Fitting an antibody to a Treponema helix-turn-helix regulator

A helical glutamate, with leucine, alanine and isoleucine nearby, gives this site on a Treponema helix-turn-helix transcriptional regulator its mix of charge and grease. The binder is an antibody Fv. All structures and binding effects here are computed, and none has been measured.

Target: MFRENLKDIIEYKGLRIKELSAITKINKRTIDSYLDSRAVIPNAEVAVKLAKALGTTVEFLVTGEDSVNPEQKLYSDFDTYRKYKKVVNDLDSLPPELLKPIETMIHSAAETSKKDTVK

Starting antibody: VH: EVQLVESGGGLVQPDGSLRLSCAVSGYTLTFRNELNWIRQAPGKGLEWVASVDGNGRKYYNPSVKGRITISRDDSKNTFYLQMNSLRAEDTAVYYCARAGDSIILGQLAVWGQGTLVTVSS VL: DIQLTQSPSSLSASVGDRVTITCRASQSLEKNLINYLNWYQQKPGKAPKLLIYAATILQSGVPSRFSGSGSGTDFTLTISSLQPEDFATYYCQQTVRYPTTFGQGTKVEIK

Predicted complex (target, then binder):
């Protein structure tokens, strides 16, 4: 849905609503209506402005899919973010003293997994 | 209370090497943060030296490419500038700076106080 | 590479004056609705401080007497009523492409 797709890419890009508003010249209250429980879907002209400012497409905002040529590697870091969004958000909420050991554990597990895949 | 503190500056002979460090406190580095080194020669303006983004891509001013390496270690909340083959024109105050929280905008929101590097014979 | 030229290189003004500083880019700084032009203030012996980013957005904690305007290649920093603490050198910076570059600076002195 448009709200969820818009929310995801704003969070990934790290933009504040104030910044998106200033860039697109769309009122902050109007942008809030796209993101809150009202879930307003903007008209096409506004959707183009949002897509440009966020470096995405109107198709992605509406459908959650990018029909760009499959031979292009687009949004690979963003696709990883979406796949692990819940984990990423949970990590962002941790105090540093908890985050550091968890990052170390993840890194160690990843290194062990590399060894397991090598003959 | 976000702070960036540079260290590792000092006097070095021509063709010598130095490693600068920038320790970040009050904020945990994320993949959204581009990290930067900016230098300023005495009495001169600001010059961008190098950047590293959250995916580890590194960008260098052509004037220093091949002699200088930027790196980051998010587990230590620190990033570095390795400088080799130093020349007199590398004499400057070196600032570390963190870009804002957006991966799009790139403004240098937080700066350290700088560390002086002097290259003299 | 994108060159940024500031005007004037220096100026003298009285407390209360309206001050304008311009920054002209050799190429457009606009990409995807964003003008990638930042303004910094630097006092002697101190690190630069961000004032304005994306040409017009005021950084948190910066007094509202500072404002930015312009688009494309021509940008202006305005101090609506100069205060004694505004003695500094001001730099514009583009971040639309690498290498990122700064203007040569504008020194603001009080008469």
């Amino acid at each position: 849905m448009f709200r969820e797709n818009l929310k995801d890419i704003i969070e990934y890009k790290g933009l504040r609503i104030k910044e998106l508003s200033a860039i697109t010249k769309i009122n902050k209250r109007t942008i809030d209506s796209y993101l809150d429980s009202r879930a307003v879907i903007p008209n096409a002209e506004v959707a183009v402005k949002l897509a440009k400012a966020l470096g995405t497409t109107v198709e992605f905002l509406v459908t959650g899919e990018d029909s760009v040529n499959p031979e292009q590697k687009l949004y690979s870091d963003f696709d990883t973010y979406r796949k692990y969004k819940k984990v990423v958000n949970d990590l962002d909420s941790l105090p540093p003293e908890l985050l550091k050991p968890i990052e170390t554990m993840i890194h160690s597990a990843a290194e062990t997994s590399k060894k397991d895949t090598v003959k | 209370e976000v702070q960036l503190v540079e260290s590792g500056g000092g006097l070095v002979q021509p063709d010598g090497s130095l490693r600068l460090s920038c320790a970040v406190s009050g904020y945990t580095l994320t993949f959204r943060n581009e990290l930067n080194w900016i230098r300023q020669a005495p009495g001169k303006g600001l010059e961008w030296v190098a950047s590293v983004d959250g995916n580890g891509r590194k960008y260098y001013n052509p004037s220093v490419k091949g002699r200088i390496t930027i790196s980051r270690d998010d587990s230590k909340n620190t990033f570095y500038l390795q400088m080799n083959s130093l020349r007199a024109e590398d004499t400057a105050v070196y600032y570390c700076a963190r870009a804002g929280d957006s991966i799009i905008l790139g403004q240098l929101a937080v700066w350290g106080q700088g560390t002086l590097v002097t290259v003299s014979s | 590479d994108i060159q940024l030229t500031q005007s004037p290189s220096s100026l003298s003004a009285s407390v209360g004056d309206r001050v304008t500083i311009t920054c002209r880019a050799s190429q457009s700084l606009e990409k995807n609705l964003i003008n990638y032009l930042n303004w910094y203030q630097q006092k002697p012996g101190k690190a630069p401080k961000l004032l304005i980013y994306a040409a017009t957005i005021l950084q948190s904690g910066v007094p509202s007497r500072f404002s930015g305007s312009g688009s494309g290649t021509d940008f202006t920093l305005t101090i609506s009523s100069l205060q004694p603490e505004d003695f500094a050198t001001y730099y514009c910076q583009q971040t639309v492409r690498y290498p990122t570059t700064f203007g040569q600076g504008t020194k603001v002195e009080i008469k």

Numbering runs sequentially along each chain. HC and LC mark the antibody's heavy and light chains, and unmarked residues belong to the target. Each candidate is made from the parent, the best design so far, and compared with it.

Initially, HC Phe31 rests on Tyr12, while HC Ile103, HC Ile104 and HC Leu105 of CDR-H3 cover Tyr12, Lys13, Leu15, Glu19 and Leu54. The light chain also meets Glu19 and reaches Lys49 and Lys52.

Problem: Is the variant with HC p.Arg32Tyr, LC p.Asn32Val and LC p.Leu58Lys a weaker or stronger partner?

Solution: Much weaker, by prediction, with no reliable pose. HC Arg32 had hydrogen-bonded to the Glu11 and Tyr12 backbone, which tyrosine may not manage. The light-chain residues only grazed the target.

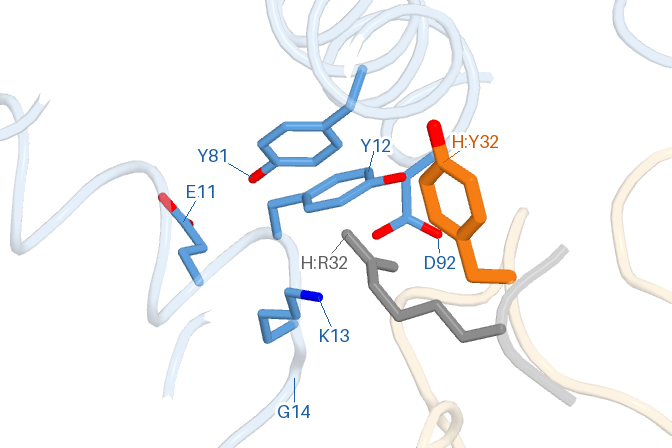
HC p.Arg32Tyr near Glu11 and Tyr12, with the old side chain gray, the new orange and target residues blue. Each close-up shows one of several predicted models, with close polar atoms joined by dashes; the discussion ignores those that don't recur across predictions.

Problem: What would you anticipate from HC p.Thr30Ile, LC p.Tyr53Leu and LC p.Ile57Val?

Solution: A steep predicted decline, leaving the placement uncertain. Leucine cannot reproduce the hydrogen bonds from framework residue LC Tyr53 to Arg16 and Glu19, and valine shortens a side chain resting on Glu19 and Ala22.

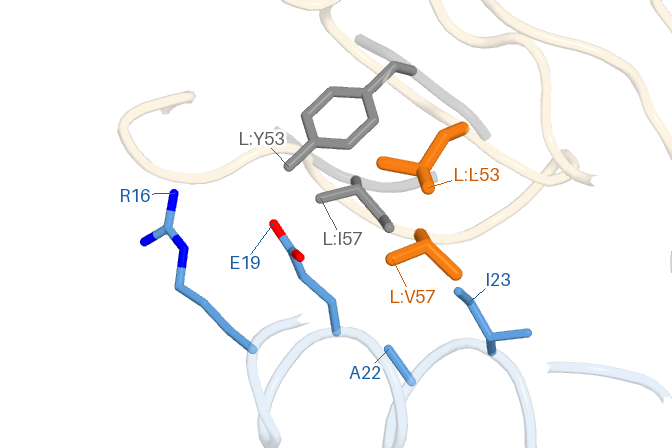
LC p.Ile57Val and LC p.Tyr53Leu beside Arg16, Glu19 and Ala22.

Problem: How do HC p.Asn55Tyr, HC p.Ile103Phe and LC p.Leu58Gln affect complex formation?

Solution: It is predicted to be disfavoured. HC Phe103 still covers Tyr12 and Lys13 but loses the backbone hydrogen bond to Lys13. That may outweigh HC Tyr55's added packing against Asp77 and LC Gln58's new bond to Lys18.

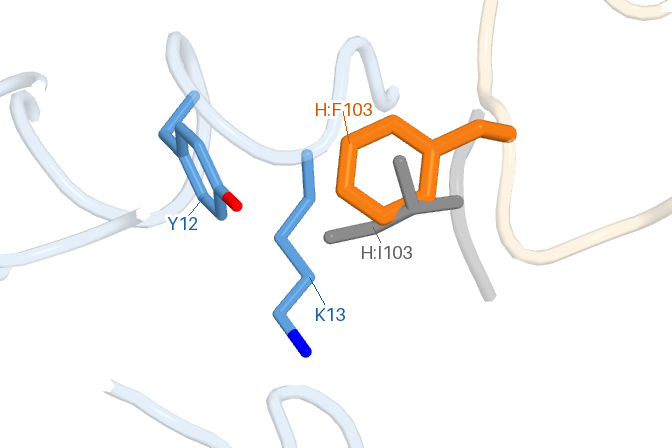
HC p.Ile103Phe beside Tyr12 and Lys13.

Problem: What do HC p.Asn55Arg, LC p.Arg97Ser and LC p.Thr100Tyr do to the complex?

Solution: They strengthen it in the model, and all three carry forward. In CDR-H2, a hydrogen bond to Asp77 becomes a salt bridge. Pairing opposite charges plausibly helps, though the two CDR-L3 mutations, which lack steady contacts, may contribute.

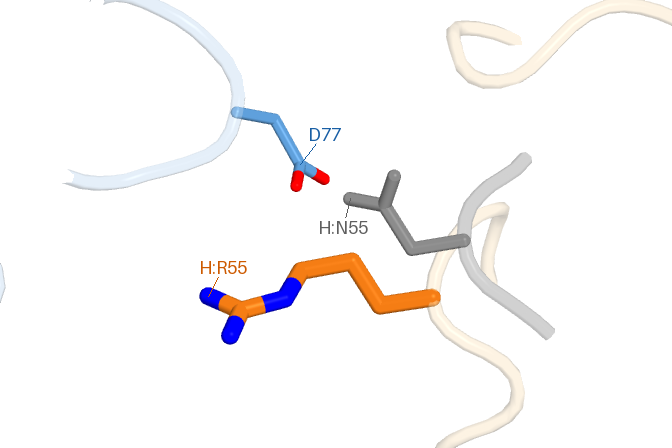
HC p.Asn55Arg beside Asp77.

Problem: Is the variant with HC p.Phe31Tyr, HC p.Leu35Met and LC p.Ile57Phe predicted to bind more strongly?

Solution: No, far more weakly, and no dependable structure emerges. An added hydroxyl near Tyr12, or a bulky ring against Glu19 and Ala22, could disturb the parent's packing.

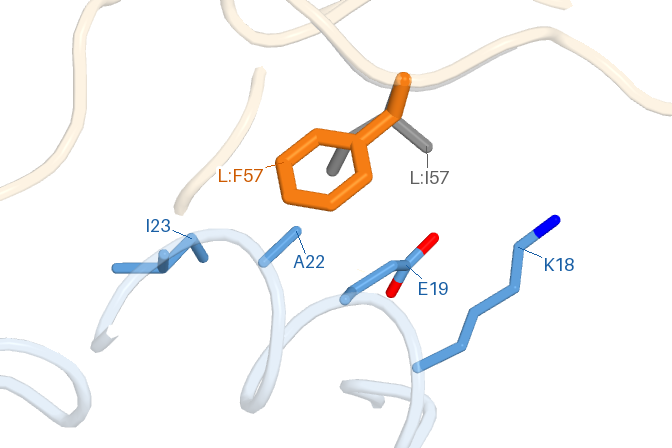
LC p.Ile57Phe near Glu19 and Ala22.

Problem: Do HC p.Arg55His, HC p.Asp101Val and LC p.Asn32Gly make a weaker or stronger partner?

Solution: Weaker, the model suggests. Histidine, shorter and mostly neutral, loses the Asp77 salt bridge. That is the likeliest cause, since the other two positions only brush the target before and after.

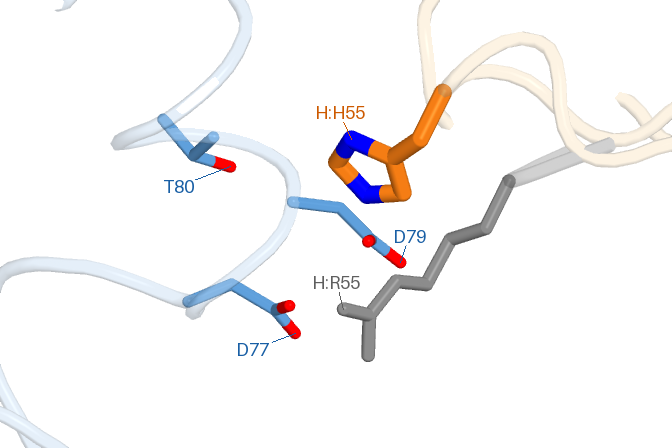
HC p.Arg55His near Asp77, Asp79 and Thr80.

Problem: If you tried HC p.Phe31Arg, HC p.Leu105Met and LC p.Tyr53Arg, what would you expect?

Solution: A large decline in predicted binding, without a trustworthy pose. Flexible, charged chains replace the rings against Tyr12 and Glu19, and the leucine on Leu15 changes too, so blame cannot be assigned.

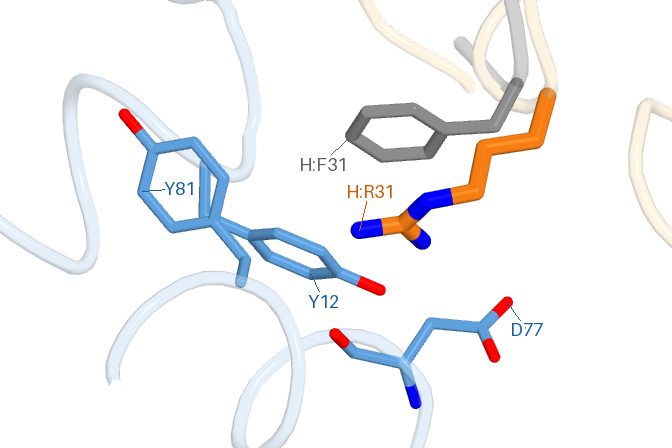
HC p.Phe31Arg near Tyr12, Asp77 and Tyr81.

Problem: What happens to complex formation with HC p.Arg55His, HC p.Ile104Tyr and LC p.Leu33Arg?

Solution: It is predicted to be strongly disfavoured, with the arrangement unresolved. Tyrosine may crowd HC Ile104's place beside Lys13, arginine may repel Lys49 and Lys52 where leucine nestled, and Asp77 loses its arginine partner.

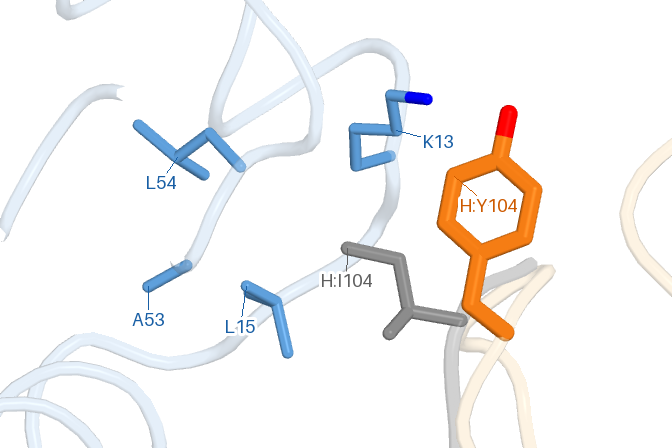
HC p.Ile104Tyr among Lys13, Leu15 and Leu54.

Problem: What do HC p.Ser102Pro, LC p.Tyr53Arg and LC p.Ile57Val do to the complex's strength?

Solution: They greatly reduce it in the model, which finds no convincing fit. Proline may distort the loop where serine lay against Gly14, and both light-chain mutations alter Glu19's neighbours.

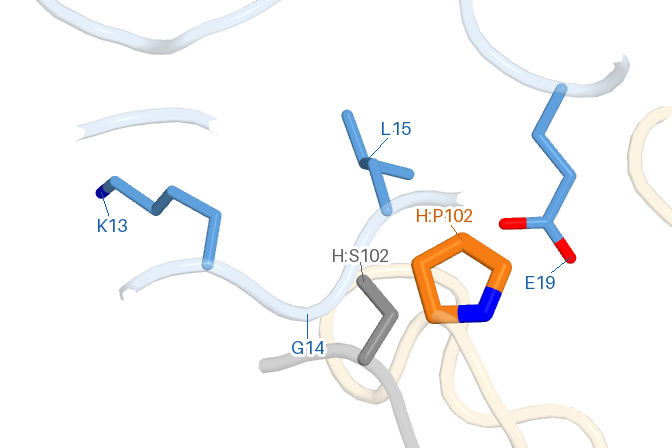
HC p.Ser102Pro near Lys13, Gly14 and Leu15.

Problem: Is stronger binding predicted with HC p.Phe31Ile, HC p.Leu105Gln and LC p.Ile57Gly?

Solution: No, much weaker binding, with no settled pose. Lost hydrophobic packing is a reasonable guess: Tyr12 loses its aromatic neighbour, Leu15 is offered a polar amide, and glycine leaves no side chain for Ala22.

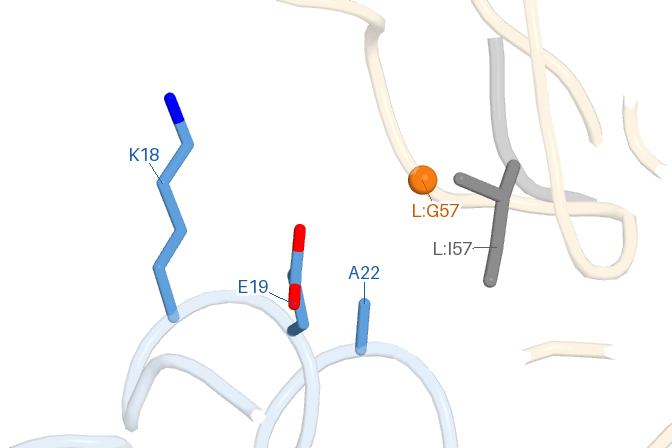
LC p.Ile57Gly near Lys18, Glu19 and Ala22.

Problem: Is the HC p.Arg57Asn variant a weaker or stronger partner?

Solution: Stronger, by prediction, and it becomes the parent. This lone CDR-H2 mutation earns the credit, but neither residue touches the target steadily, so contacts do not explain the gain.

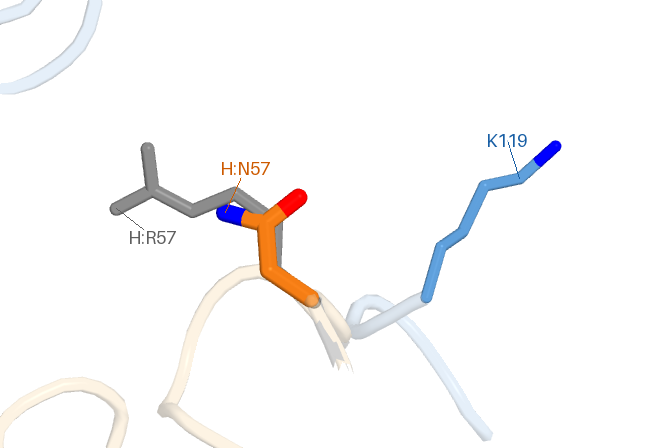
HC p.Arg57Asn with Lys119.

Problem: What would you anticipate from HC p.Thr28Phe, LC p.Tyr53Asn and LC p.Leu58Pro?

Solution: A sharp predicted decline. HC Phe28 finds new packing against Leu94, Pro95 and Pro96, but LC Asn53 hardly reaches Glu19. The new patch apparently cannot repay the tyrosine's lost packing and hydrogen bonding, and proline may also strain CDR-L2.

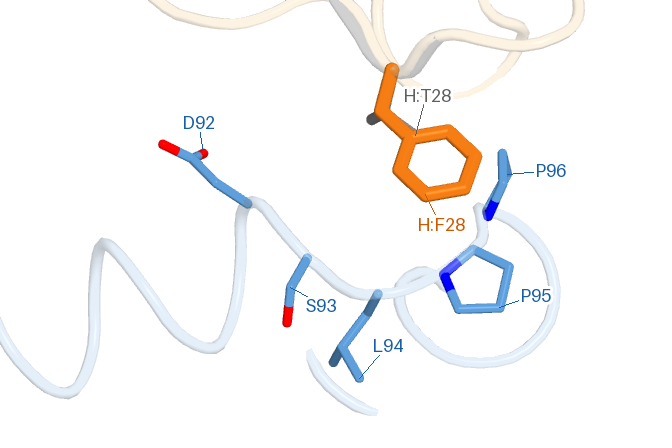
HC p.Thr28Phe beside Leu94, Pro95 and Pro96.

Problem: How do HC p.Asn57Arg, LC p.Ile57Leu and LC p.Ser97Lys affect complex formation?

Solution: It is predicted to be disfavoured. LC Leu57 keeps the contacts with Glu19 and Ala22, and the other positions have no steady ones. Undoing the helpful HC Asn57 probably contributes.

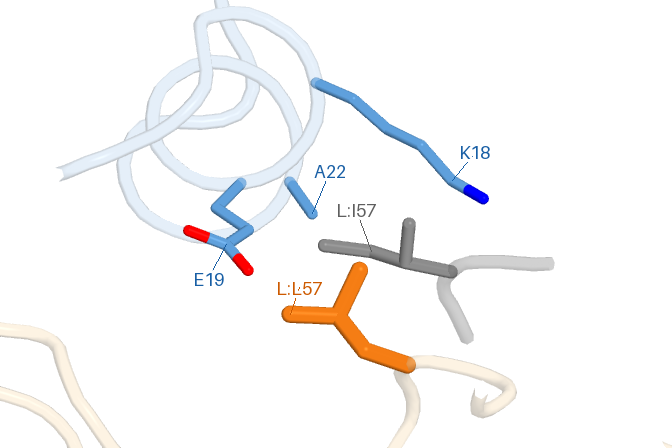
LC p.Ile57Leu near Glu19 and Ala22.

Problem: What do HC p.Gly106Lys, HC p.Gln107Glu and LC p.Lys31Tyr do to the complex?

Solution: They are predicted to strengthen it, and all three join the parent. None of the old residues held a steady contact, and HC Glu107 now sits near the like-charged Glu19. However, HC Ile104 gains packing against Leu54, so CDR-H3 may settle better. The cause remains uncertain.

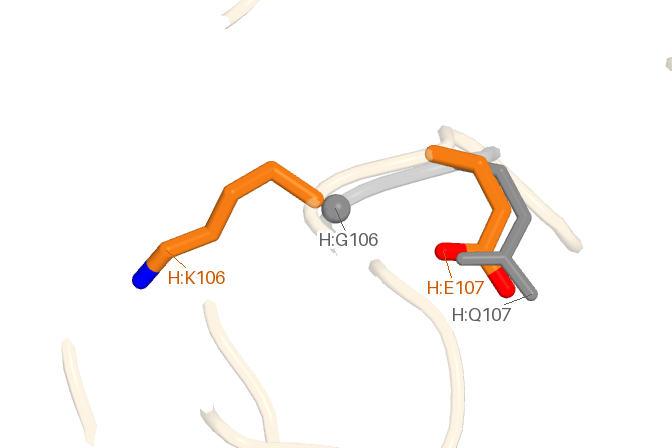
HC p.Gln107Glu and HC p.Gly106Lys, with no target residue near enough to draw.

Problem: Is the variant with HC p.Arg32Lys, HC p.Ile104Leu and HC p.Leu105Glu predicted to bind more strongly?

Solution: No, far more weakly, and it cannot be placed reliably. Glutamate brings negative charge to where leucine touched Leu15 and Glu19. The two conservative swaps could also upset backbone bonding at Glu11 and Tyr12 or packing at Lys13 and Leu54.

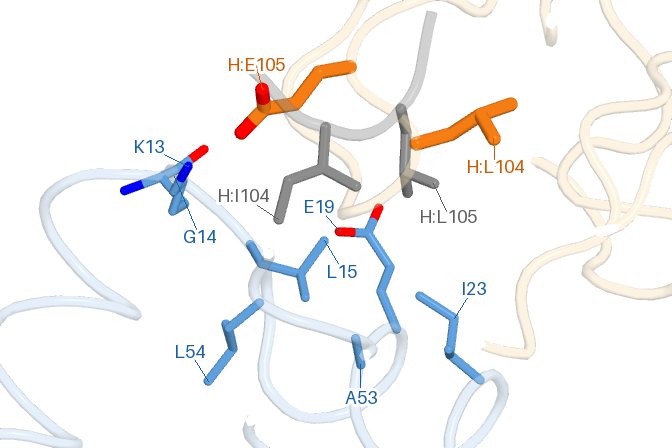
HC p.Ile104Leu and HC p.Leu105Glu near Lys13, Leu15, Glu19 and Leu54.

Problem: Do HC p.Ile103Pro, LC p.Tyr53Glu and LC p.Ile57Thr make a weaker or stronger partner?

Solution: Much weaker in the model, with no credible pose. Proline lacks an amide hydrogen and may break the backbone pairing with Lys13. Glutamate probably repels Glu19, and threonine offers Ala22 less nonpolar surface.

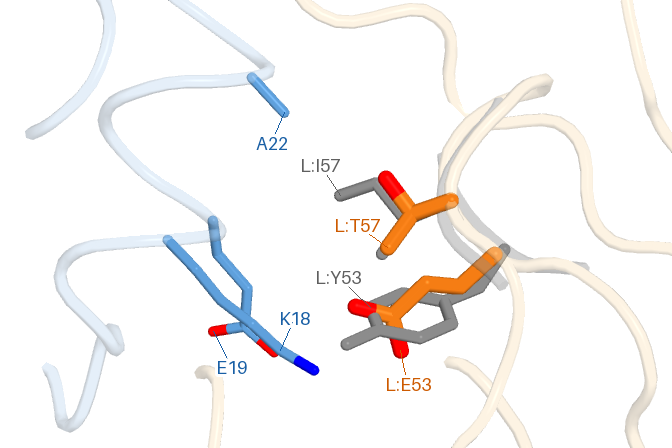
LC p.Tyr53Glu and LC p.Ile57Thr near Glu19 and Ala22.

Problem: If you tried HC p.Asp101Gln, HC p.Ser102Glu and HC p.Ile103Val, what would you expect?

Solution: A large predicted decline. The parent's salt bridge from HC Asp101 to Arg16 disappears, and the smaller HC Val103 holds Lys13 but loses Tyr12. Either loss could matter, whereas HC Glu102 preserves the packing against Gly14 and Leu15.

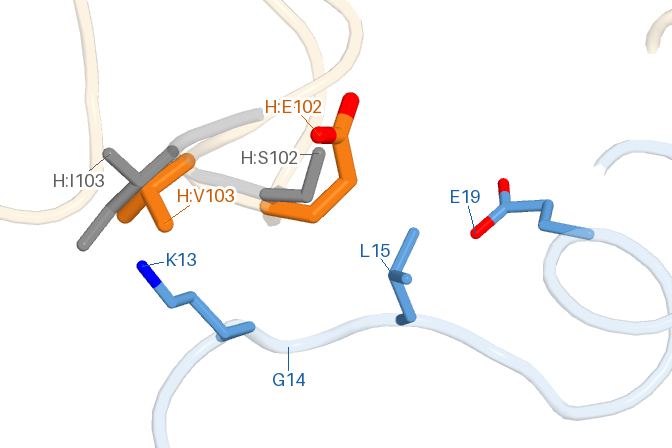
HC p.Ser102Glu and HC p.Ile103Val near Lys13, Gly14 and Leu15.

The best design carries HC p.Asn55Arg, HC p.Arg57Asn, HC p.Gly106Lys, HC p.Gln107Glu, LC p.Lys31Tyr, LC p.Arg97Ser and LC p.Thr100Tyr. It is predicted to bind far better than the start, with a confidently modelled interface.

Best design: VH: EVQLVESGGGLVQPDGSLRLSCAVSGYTLTFRNELNWIRQAPGKGLEWVASVDGRGNKYYNPSVKGRITISRDDSKNTFYLQMNSLRAEDTAVYYCARAGDSIILKELAVWGQGTLVTVSS VL: DIQLTQSPSSLSASVGDRVTITCRASQSLEYNLINYLNWYQQKPGKAPKLLIYAATILQSGVPSRFSGSGSGTDFTLTISSLQPEDFATYYCQQTVSYPYTFGQGTKVEIK

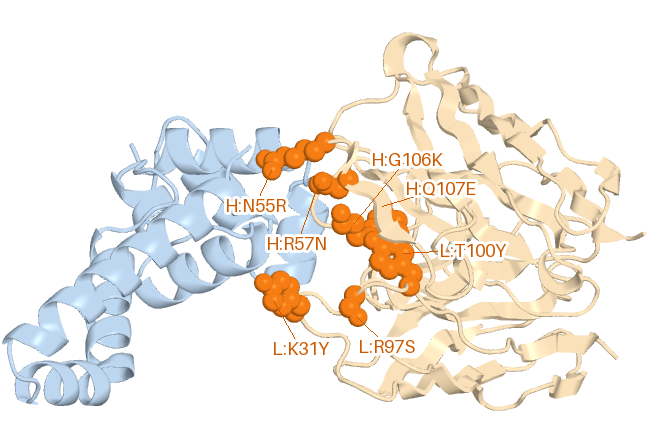
The final complex, target pale blue and antibody pale orange, with side chains that differ from the start as orange spheres.

The predictions favour keeping the core contacts and mutating around them, although core positions change only in combination, so their individual needs are inferred. Tyr12 suits an aromatic HC Phe31, with HC Arg32 donating hydrogen bonds to the nearby backbone. HC Ile103, HC Ile104 and HC Leu105 supply aliphatic packing and a backbone bond to Lys13, while acidic HC Asp101 pairs with Arg16. Glu19 suits the ring and hydroxyl of LC Tyr53, flanked by aliphatic LC Ile57. Nonpolar LC Leu33 lies against Lys49 and Lys52.

The predicted gains come at the margins, from asparagine at HC position 57 and possibly from HC Arg55, although its Asp77 salt bridge is not a steady feature of the final model. The predictions disfavour candidates that replace LC Tyr53 or LC Ile57, or that put proline, rings or charge into HC positions 102 to 105.